# Fitting a helical minibinder to a ribosomal protein acetyltransferase

How can a small protein settle on a surface where acidic, basic and greasy side chains lie close together? A charge that suits one neighbour may repel the next, and a hydrophobic group may cover a polar atom that needs a partner. That is the problem posed by this site on the [ribosomal protein bS18]-alanine N-acetyltransferase of Acidobacteriota.

Target: MSKPHRIRPIEPAHIAALIELGRETNLSPWAAHDYLSELKDKNSIMLRLETDENRTIGFIVGRLITCADAVAVDAEIYNIAVSPEHQQEGNGQMLFDEFLRHCRERDVRRIWLEVRVSNEQAIAFYVRNSFAVQQLRKDLYRAPAEDGFLMSRTL

Starting binder, 87 residues: VSAFQEAVEKYVEEVRGRKGFTYEAFQKFIRQLAKKAESREERRLVRYLLYRSLSADPYRKNPEAYNALVLELLGEVLEYLRKKRSQ

Predicted starting complex, target first:
């Protein structure tokens, strides 16, 4: 019987693991400085999934989208990944549920994300989590060039 | 005043002078504005405009209501930029 994984905040020491997880799961590449910049932003929500041995096996990075005086706050998800060997065990759902909790604490109204139109598994995951396609974006992605969906859900 | 802020100010004047403003025109402006965004903060403001405009999908059928929303969103962005400069 496997021990439950835990969700913790991302810290600078974890960035190397995030980059490797992104490579393993074919995320659009972020450099270390991109993650470091987000860590310094008070509007970022950066969470890792770790084993009982403190090994990072997944993460979610997003942020609040607001102007300082705006009444309404949205959020966006930049990256979500789970190591291939830990997929299909509900770990992506655990990460999303915790991200959603953070969003609710900040009175977020909508969560936005972009996804390659070919990424059928991710799209199915987002649809199960009440996301709907809002817009088709031509040539949103590079390497390879591909259209993307802009998806959102309300809270 | 940056080229980004000047573009927003100019577009506000164009919107105020118009009747029958459309969703497509604003989406085109957002894409053009994105090309002028040089800082992370300016790029985030572009995303703010995009997401808020898409959240207002019911307003697509009412061009006058959509035009008012566009002016409100651009006003919020300009107010934010002016406050940041004063700090």
């Amino acid at each position: 019987m496997s021990k439950p994984h835990r969700i913790r905040p991302i810290e600078p020491a974890h960035i190397a693991a995030l980059i490797e997880l992104g490579r393993e799961t074919n995320l659009s590449p972020w450099a270390a400085h991109d993650y470091l910049s987000e860590l310094k932003d008070k509007n970022s929500i950066m969470l890792r999934l770790e084993t009982d041995e403190n090994r990072t096996i997944g993460f979610i990075v997003g942020r609040l989208i607001t102007c300082a005086d705006a009444v309404a706050v949205d959020a966006e998800i930049y990256n979500i990944a789970v190591s291939p060997e830990h997929q299909q065990e509900g770990n992506g759902q655990m990460l999303f549920d915790e991200f959603l909790r953070h969003c609710r604490e900040r009175d977020v109204r909508r969560i936005w994300l972009e996804v390659r139109v070919s990424n059928e598994q991710a799209i199915a995951f987002y649809v199960r989590n009440s996301f709907a396609v809002q817009q088709l974006r031509k040539d949103l992605y590079r390497a390879p060039a591909e259209d993307g969906f802009l998806m959102s859900r309300t809270l | 005043v940056s080229a980004f802020q000047e573009a927003v100010e100019k577009y506000v004047e164009e919107v105020r002078g118009r009747k029958g403003f459309t969703y497509e025109a604003f989406q085109k402006f957002i894409r053009q504005l994105a090309k002028k965004a040089e800082s992370r903060e300016e790029r985030r403001l572009v995303r703010y405009l995009l997401y808020r405009s898409l959240s207002a999908d019911p307003y697509r059928k009412n061009p006058e209501a959509y035009n008012a929303l566009v002016l409100e969103l651009l006003g919020e962005v300009l107010e934010y930029l002016r406050k940041k400069r004063s700090q």

The binder meets the target mainly through its third helix, with contributions from its second and fifth. Each trial edits the parent sequence, meaning the best design so far, and is compared with it. All structures and outcomes here are computer predictions, with no laboratory measurement behind them.

## Trial 1

What do Leu45Phe and Tyr51Lys do on the binder's third helix? They make it far less likely to bind, by the model. In the parent sequence, Leu45 rests against target Cys67, while Tyr51 nestles among target Ile65, Trp112 and Leu150 and hydrogen-bonds to target Glu76. The variant has no reliable placement, but replacing a broad ring with a charged chain plausibly spoils that fit.

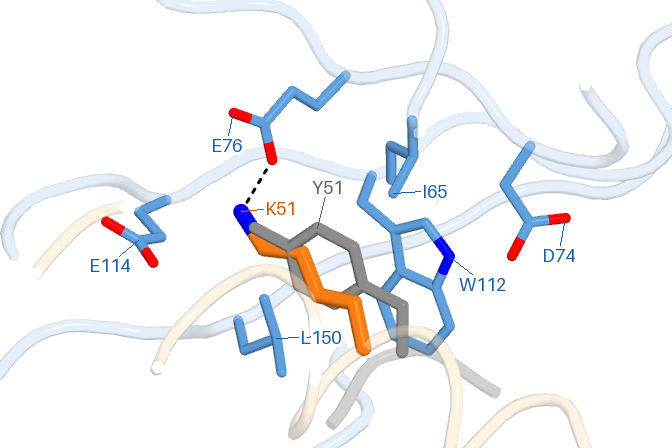
Tyr51Lys near target Ile65, Glu76, Trp112 and Leu150, with the old side chain gray, the new one orange and target residues blue. In every panel, a dashed line is a polar contact in that particular model; the text follows the consensus of the predictions, so the two can differ.

## Trial 2

How do the adjacent edits Tyr51Met and Arg52Pro fare? The design ranks much lower, and the model cannot dock it with confidence. Methionine is hydrophobic but lacks tyrosine's ring and hydroxyl. Proline removes a positive charge near target Arg109, but also tends to break helices. Either edit could be responsible.

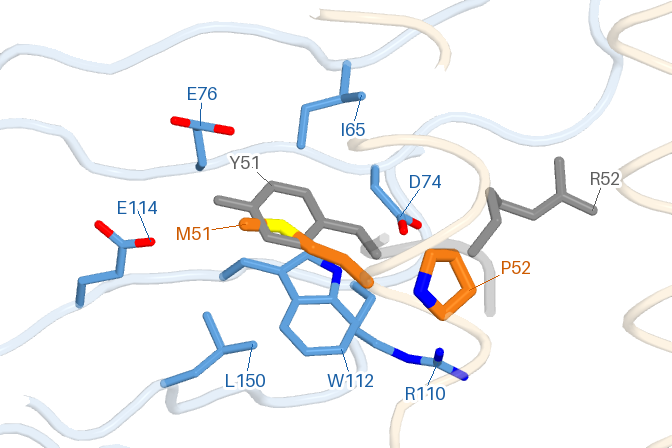
Tyr51Met and Arg52Pro, with target Ile65, Glu76, Arg110 and Trp112.

## Trial 3

What follows from Arg44Thr on the third helix and Tyr80Glu on the fifth? Together they are predicted to strengthen binding, and both enter the parent sequence. Arg44 forms salt bridges with target Glu38 and Asp41, but presses against the like charge of target Arg63. Neutral Thr44 gives up those bridges and hydrogen-bonds to Arg63, although binder Arg40 now lies near that charge.

Glu80 keeps the tyrosine's contact with target Cys67, adds packing against Ala68 and hydrogen-bonds to its backbone. Reduced repulsion and a better hold on this loop may both contribute.

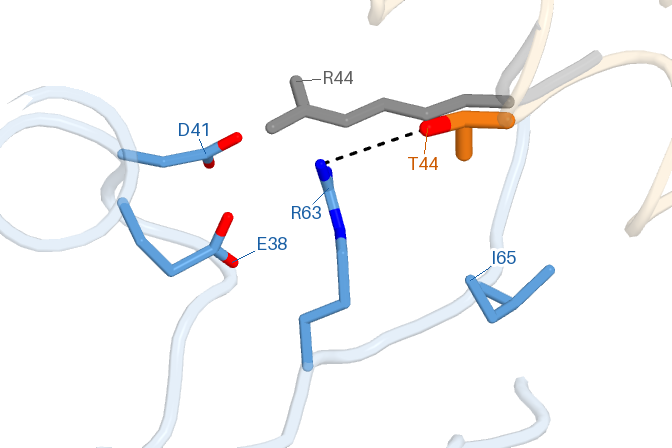
Arg44Thr beside target Glu38, Asp41 and Arg63.

## Trial 4

What if the third helix takes Arg40Gln and Ser55Lys? The ranking falls steeply, and no dependable pose emerges. Glutamine cannot reproduce Arg40's salt bridge to target Glu38. Ser55 only grazes target Asp74, Arg110 and Trp112, and a long cation there might crowd them or repel Arg110.

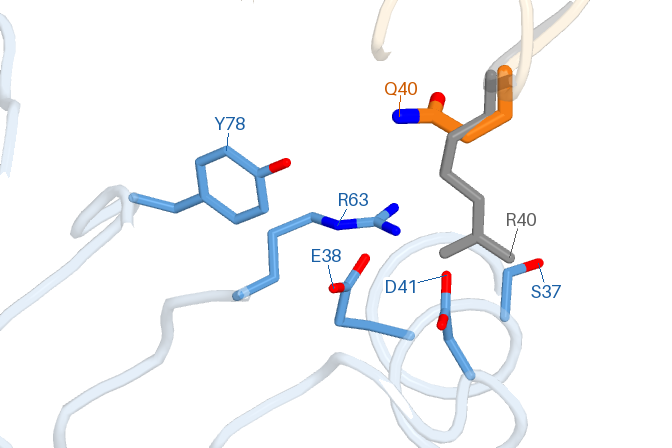
Arg40Gln overlaid on the earlier pose, near target Glu38, Asp41 and Arg63.

## Trial 5

Where do Arg47Gln and Glu79Asp leave the design? It is less likely to bind, by the model. Arg47, on the third helix, pairs with target Glu76 and Glu114; Gln47 hydrogen-bonds to the former and leans on Ile65, but forms no salt bridge. On the fifth helix, the shorter Asp79 withdraws from target Asp69's like charge. The lost ion pairs seem the likelier cost.

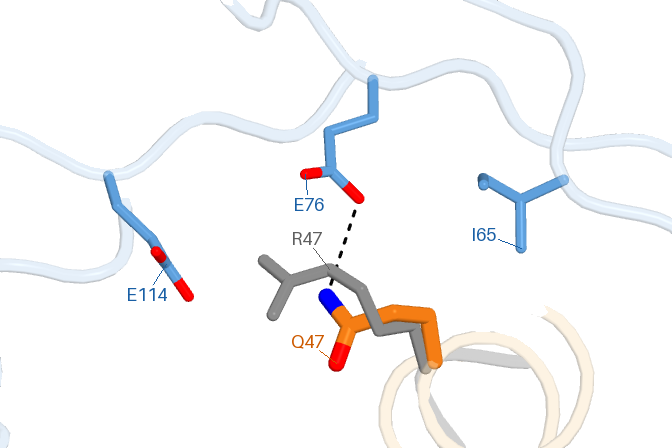
Arg47Gln with target Ile65, Glu76 and Glu114.

## Trial 6

What about Gln27Leu on the second helix and Leu50Ile on the third? This pair is predicted to weaken binding. Position 27 brushes target Gln135 either way, while Ile50 loses leucine's faint contact with target Arg137 and Leu150. Elsewhere, binder Arg40 gains packing against target Asp41, and Thr44 loses its bond to target Arg63. These small shifts offer no clear explanation.

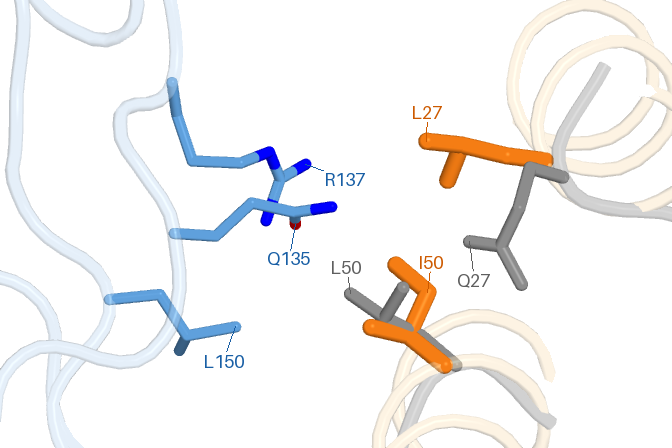
Leu50Ile and Gln27Leu near target Gln135, Arg137 and Leu150.

## Trial 7

How does the third helix respond to Arg40Leu and Leu50Val? The variant ranks far below the parent sequence. Leu40 finds no lasting partner where arginine pairs with target Glu38, and Val50 only skims target Arg137. Binder Thr44 and Arg47 also lose their links to target Arg63 and Glu114, respectively, suggesting a loosening along the helix.

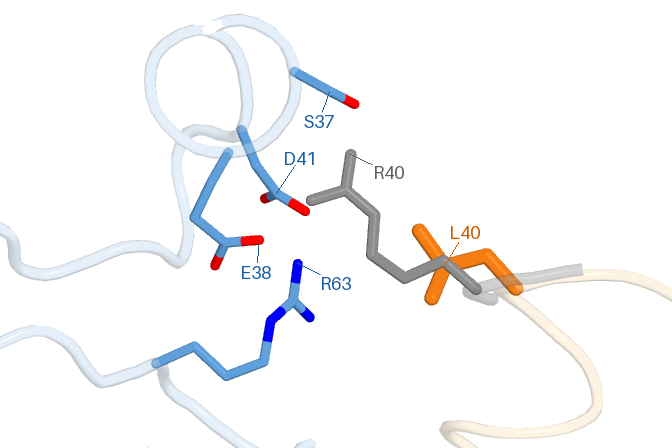
Arg40Leu with target Ser37, Glu38, Asp41 and Arg63.

## Trial 8

What happens with Arg47Met and Tyr51Phe, a helical turn apart? Predicted binding weakens sharply, leaving the pose uncertain. Methionine lacks the charge that pairs with target Glu76 and Glu114, and phenylalanine lacks the hydroxyl that bonds to that same Glu76. The acid may be left covered without a partner, though the edits' separate effects are unknown.

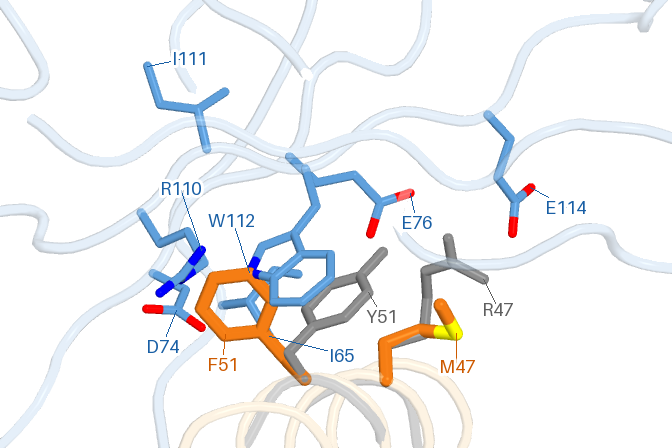
Tyr51Phe and Arg47Met overlaid on the earlier pose, with target Glu76, Trp112 and Glu114.

## Trial 9

Do Arg40Thr and Glu79His change the picture? By the model, binding becomes much less likely. Short, neutral Thr40 loses the bridge to target Glu38 and scarcely reaches Arg63. His79 removes a negative charge near target Asp69 but merely grazes Ala68. Any relief from repulsion apparently fails to cover the loss.

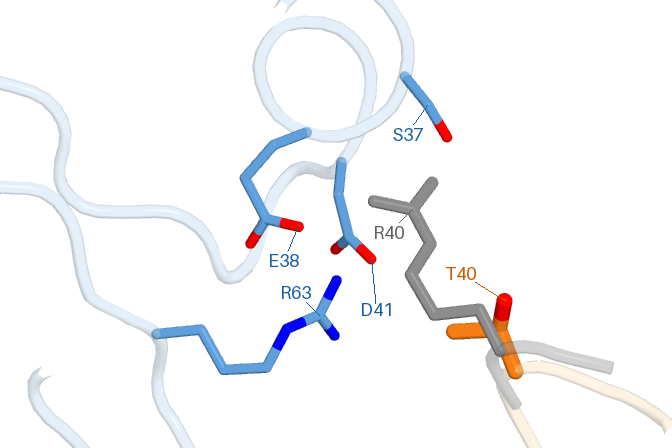
Arg40Thr near target Glu38, Asp41 and Arg63.

## Trial 10

What comes of Arg47Glu together with Val77Ile? The design drops far down the ranking and has no trustworthy pose. Reversing the charge at 47 would set an acid against target Glu76 and Glu114. That looks more disruptive than enlarging Val77, a fifth-helix residue in slight contact with target Cys67.

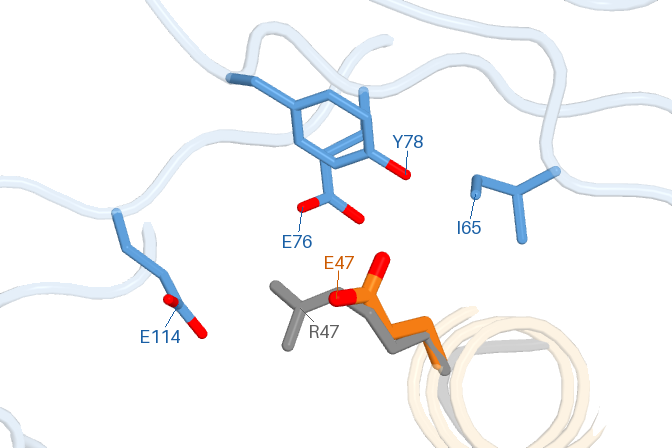
Arg47Glu overlaid on the earlier pose, with target Glu76, Tyr78 and Glu114.

## Trial 11

How do Arg40Asn and Tyr51Ile compare with the parent sequence? They are predicted to weaken binding greatly, and the model settles on no convincing complex. Asparagine has neither arginine's reach nor its charge for target Glu38. Isoleucine offers no flat ring to target Trp112 and no hydrogen bond to target Glu76. Both losses may matter.

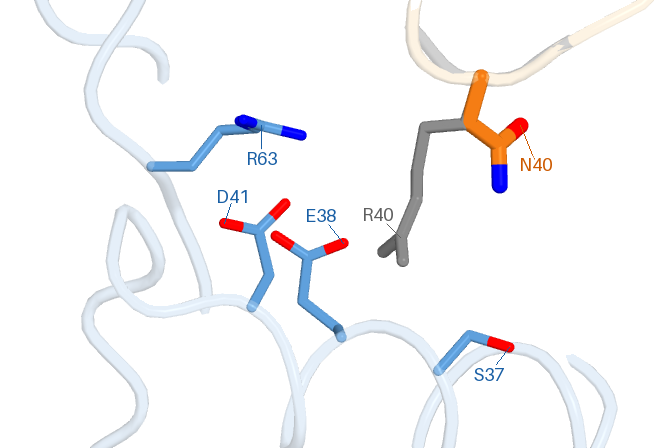
Arg40Asn overlaid on the earlier pose, near target Glu38, Asp41 and Arg63.

## Trial 12

And Arg40Phe combined with Glu80Met? The pair ranks lower. Phe40 trades the bridge to target Glu38 for packing against Arg63, to which binder Thr44 no longer bonds. Met80 still lies against target Cys67 and Ala68 but loses the backbone hydrogen bond. The new packing, including binder Glu76 against target Ala70, seems not to replace these polar contacts.

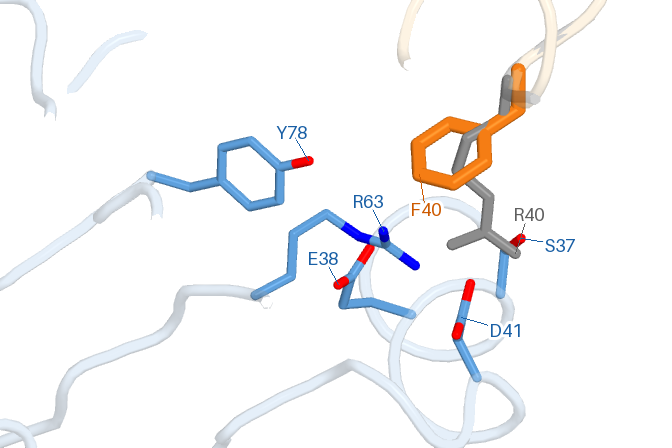
Arg40Phe with target Glu38, Arg63 and Tyr78.

## Trial 13

What is the effect of Thr44Ile and Tyr48Phe on the third helix? The binder is more likely to bind, by the model, and both edits join the parent sequence. Ile44 packs against target Arg63 in place of threonine's hydrogen bond; an arginine's hydrocarbon stem can make a good hydrophobic partner. Phe48 loses contact with target Ile65 but stays against Thr66, Cys67 and Ala70, where tyrosine's hydroxyl has no evident bond to lose.

Binder Arg40, Arg47 and Tyr51 also gain packing against target Asp41, Ile65 and Asp74, respectively. The helix may sit more snugly, though neither edit can be credited alone.

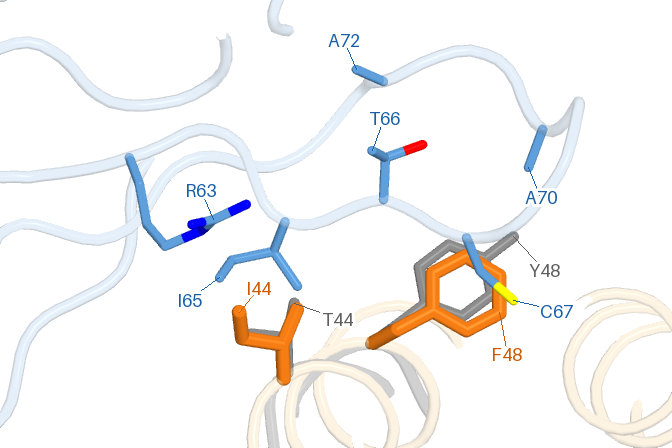
Tyr48Phe and Thr44Ile with target Arg63, Thr66, Cys67 and Ala70.

## Trial 14

What do the binder edits Arg52Ala and Glu76Val bring? They bring a large fall in rank. Arg52 packs against target Val73 despite the nearby charge of Arg109, whereas Ala52, in a shifted pose, just brushes Val133. Val76, on the fifth helix, loses glutamate's light contact with the target's Cys67–Ala70 loop. Binder Leu45 leaves target Cys67, and Arg47 loses its bridge to target Glu114, so the cost may be spread across the interface.

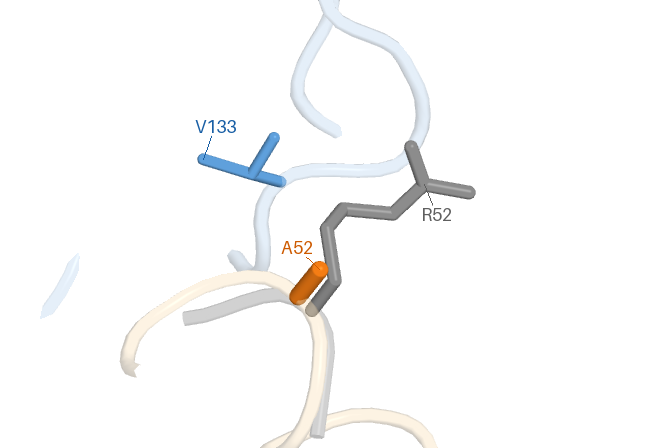
Arg52Ala near target Val133, with the old binder overlaid on the new pose.

## Trial 15

How does the design fare with Leu54Met and Lys83Arg? Predicted binding is much weaker. Met54 keeps leucine's packing against target Trp112 and Gln135 and adds Leu150. On the fifth helix, however, Arg83 loses lysine's salt bridge to target Asp69. Binder Tyr51, Arg52 and Glu80 also shed some packing. Similar side chains can differ in geometry, and a local gain need not help the whole interface.

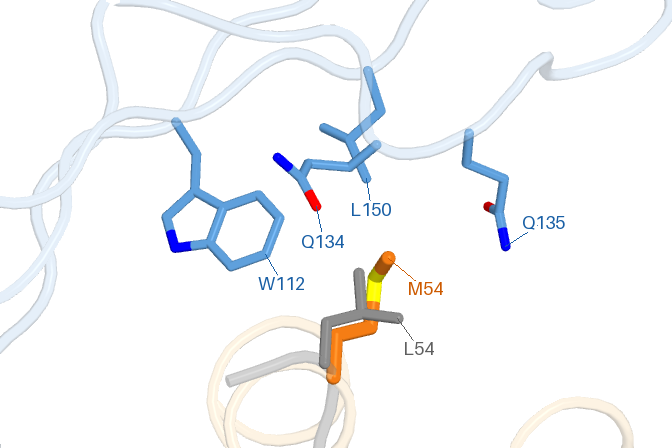
Leu54Met with target Trp112, Gln135 and Leu150.

## Trial 16

What of Arg40Lys alongside Ile44Glu? The model finds this variant far less likely to bind. It adopts a different pose, in which Lys40 has no stable contact to replace arginine's bridges to target Glu38 and Asp41. Glu44 pairs with target Arg109 instead of packing against Arg63. A new salt bridge means little if the surrounding fit is lost.

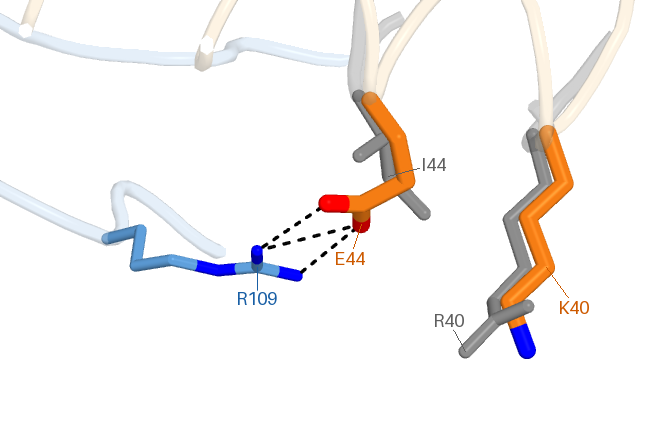
Arg40Lys and Ile44Glu with target Arg109, the old binder overlaid on the new pose.

## Trial 17

Where do Tyr51Asp and Lys83Glu place the binder? They rank it far lower, with no credible pose. Aspartate would remove the ring's packing and put a negative charge near target Asp74 and Glu76. Glu83 would likewise face target Asp69 with an acid instead of a base. Repulsion is plausible at both positions.

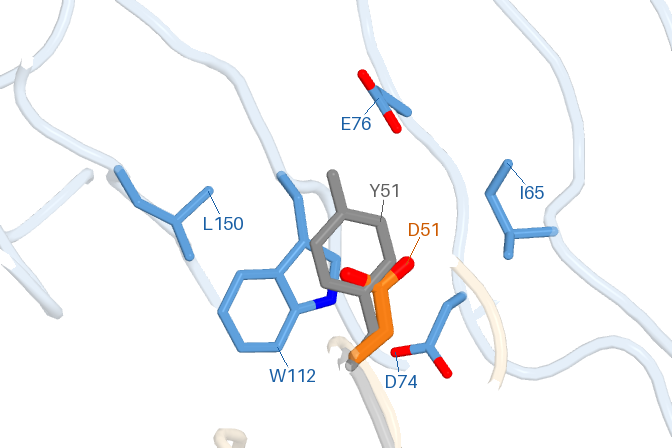
Tyr51Asp overlaid on the earlier pose, with target Asp74, Glu76 and Trp112.

## Trial 18

What results from Arg47Lys and Asp57Glu? The ranking is essentially unchanged, and the parent sequence stays. Lys47 preserves the packing against target Ile65 and the bridges to target Glu76 and Glu114, without arginine's closeness to target Arg137. Position 57, on the fourth helix, has no persistent contact either way, while binder Arg52 and Glu80 lose some packing. Position 47 appears to need a positive charge more than arginine itself.

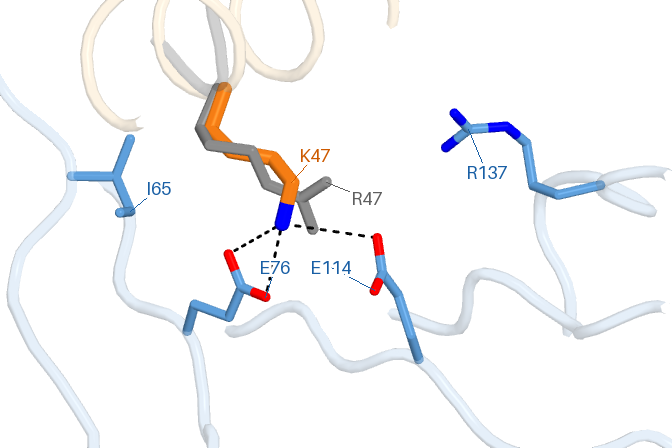
Arg47Lys with target Ile65, Glu76, Glu114 and Arg137.

## What this target wants from a binder

The best design comes from trial 13 and differs from the start by Arg44Ile, Tyr48Phe and Tyr80Glu. It ranks far higher than the start, and its predicted interface is confident.

Final binder: VSAFQEAVEKYVEEVRGRKGFTYEAFQKFIRQLAKKAESREERILVRFLLYRSLSADPYRKNPEAYNALVLELLGEVLEELRKKRSQ

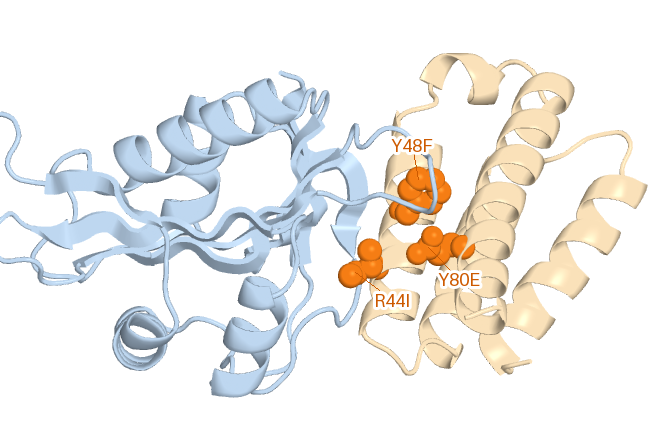
The final complex, with the target pale blue, the binder pale orange and side chains that differ from the start as orange spheres.

Since every trial pairs edits, single-position lessons remain inferences. On the binder's third helix, the predictions favor Tyr51, with its ring among target Ile65, Trp112 and Leu150 and its hydroxyl at target Glu76. They favor arginine or lysine at 47 for target Glu76 and Glu114, and arginine specifically at 40 for target Glu38 and Asp41. Hydrophobic packing fills in around them: Ile44 against target Arg63, Leu45 and Phe48 at the Cys67 loop, and Leu54 against Trp112. Binder Arg52 adds packing against target Val73.

On the fifth helix, the predictions favor Glu80 for the backbone of target Ala68 and Lys83 for target Asp69. They argue against acids at binder positions 47, 51 and 83, against proline within the main binding helix, and against giving up an established salt bridge merely to remove a nearby like charge, unless, as at position 44, the new residue finds a partner of its own and the surrounding contacts hold.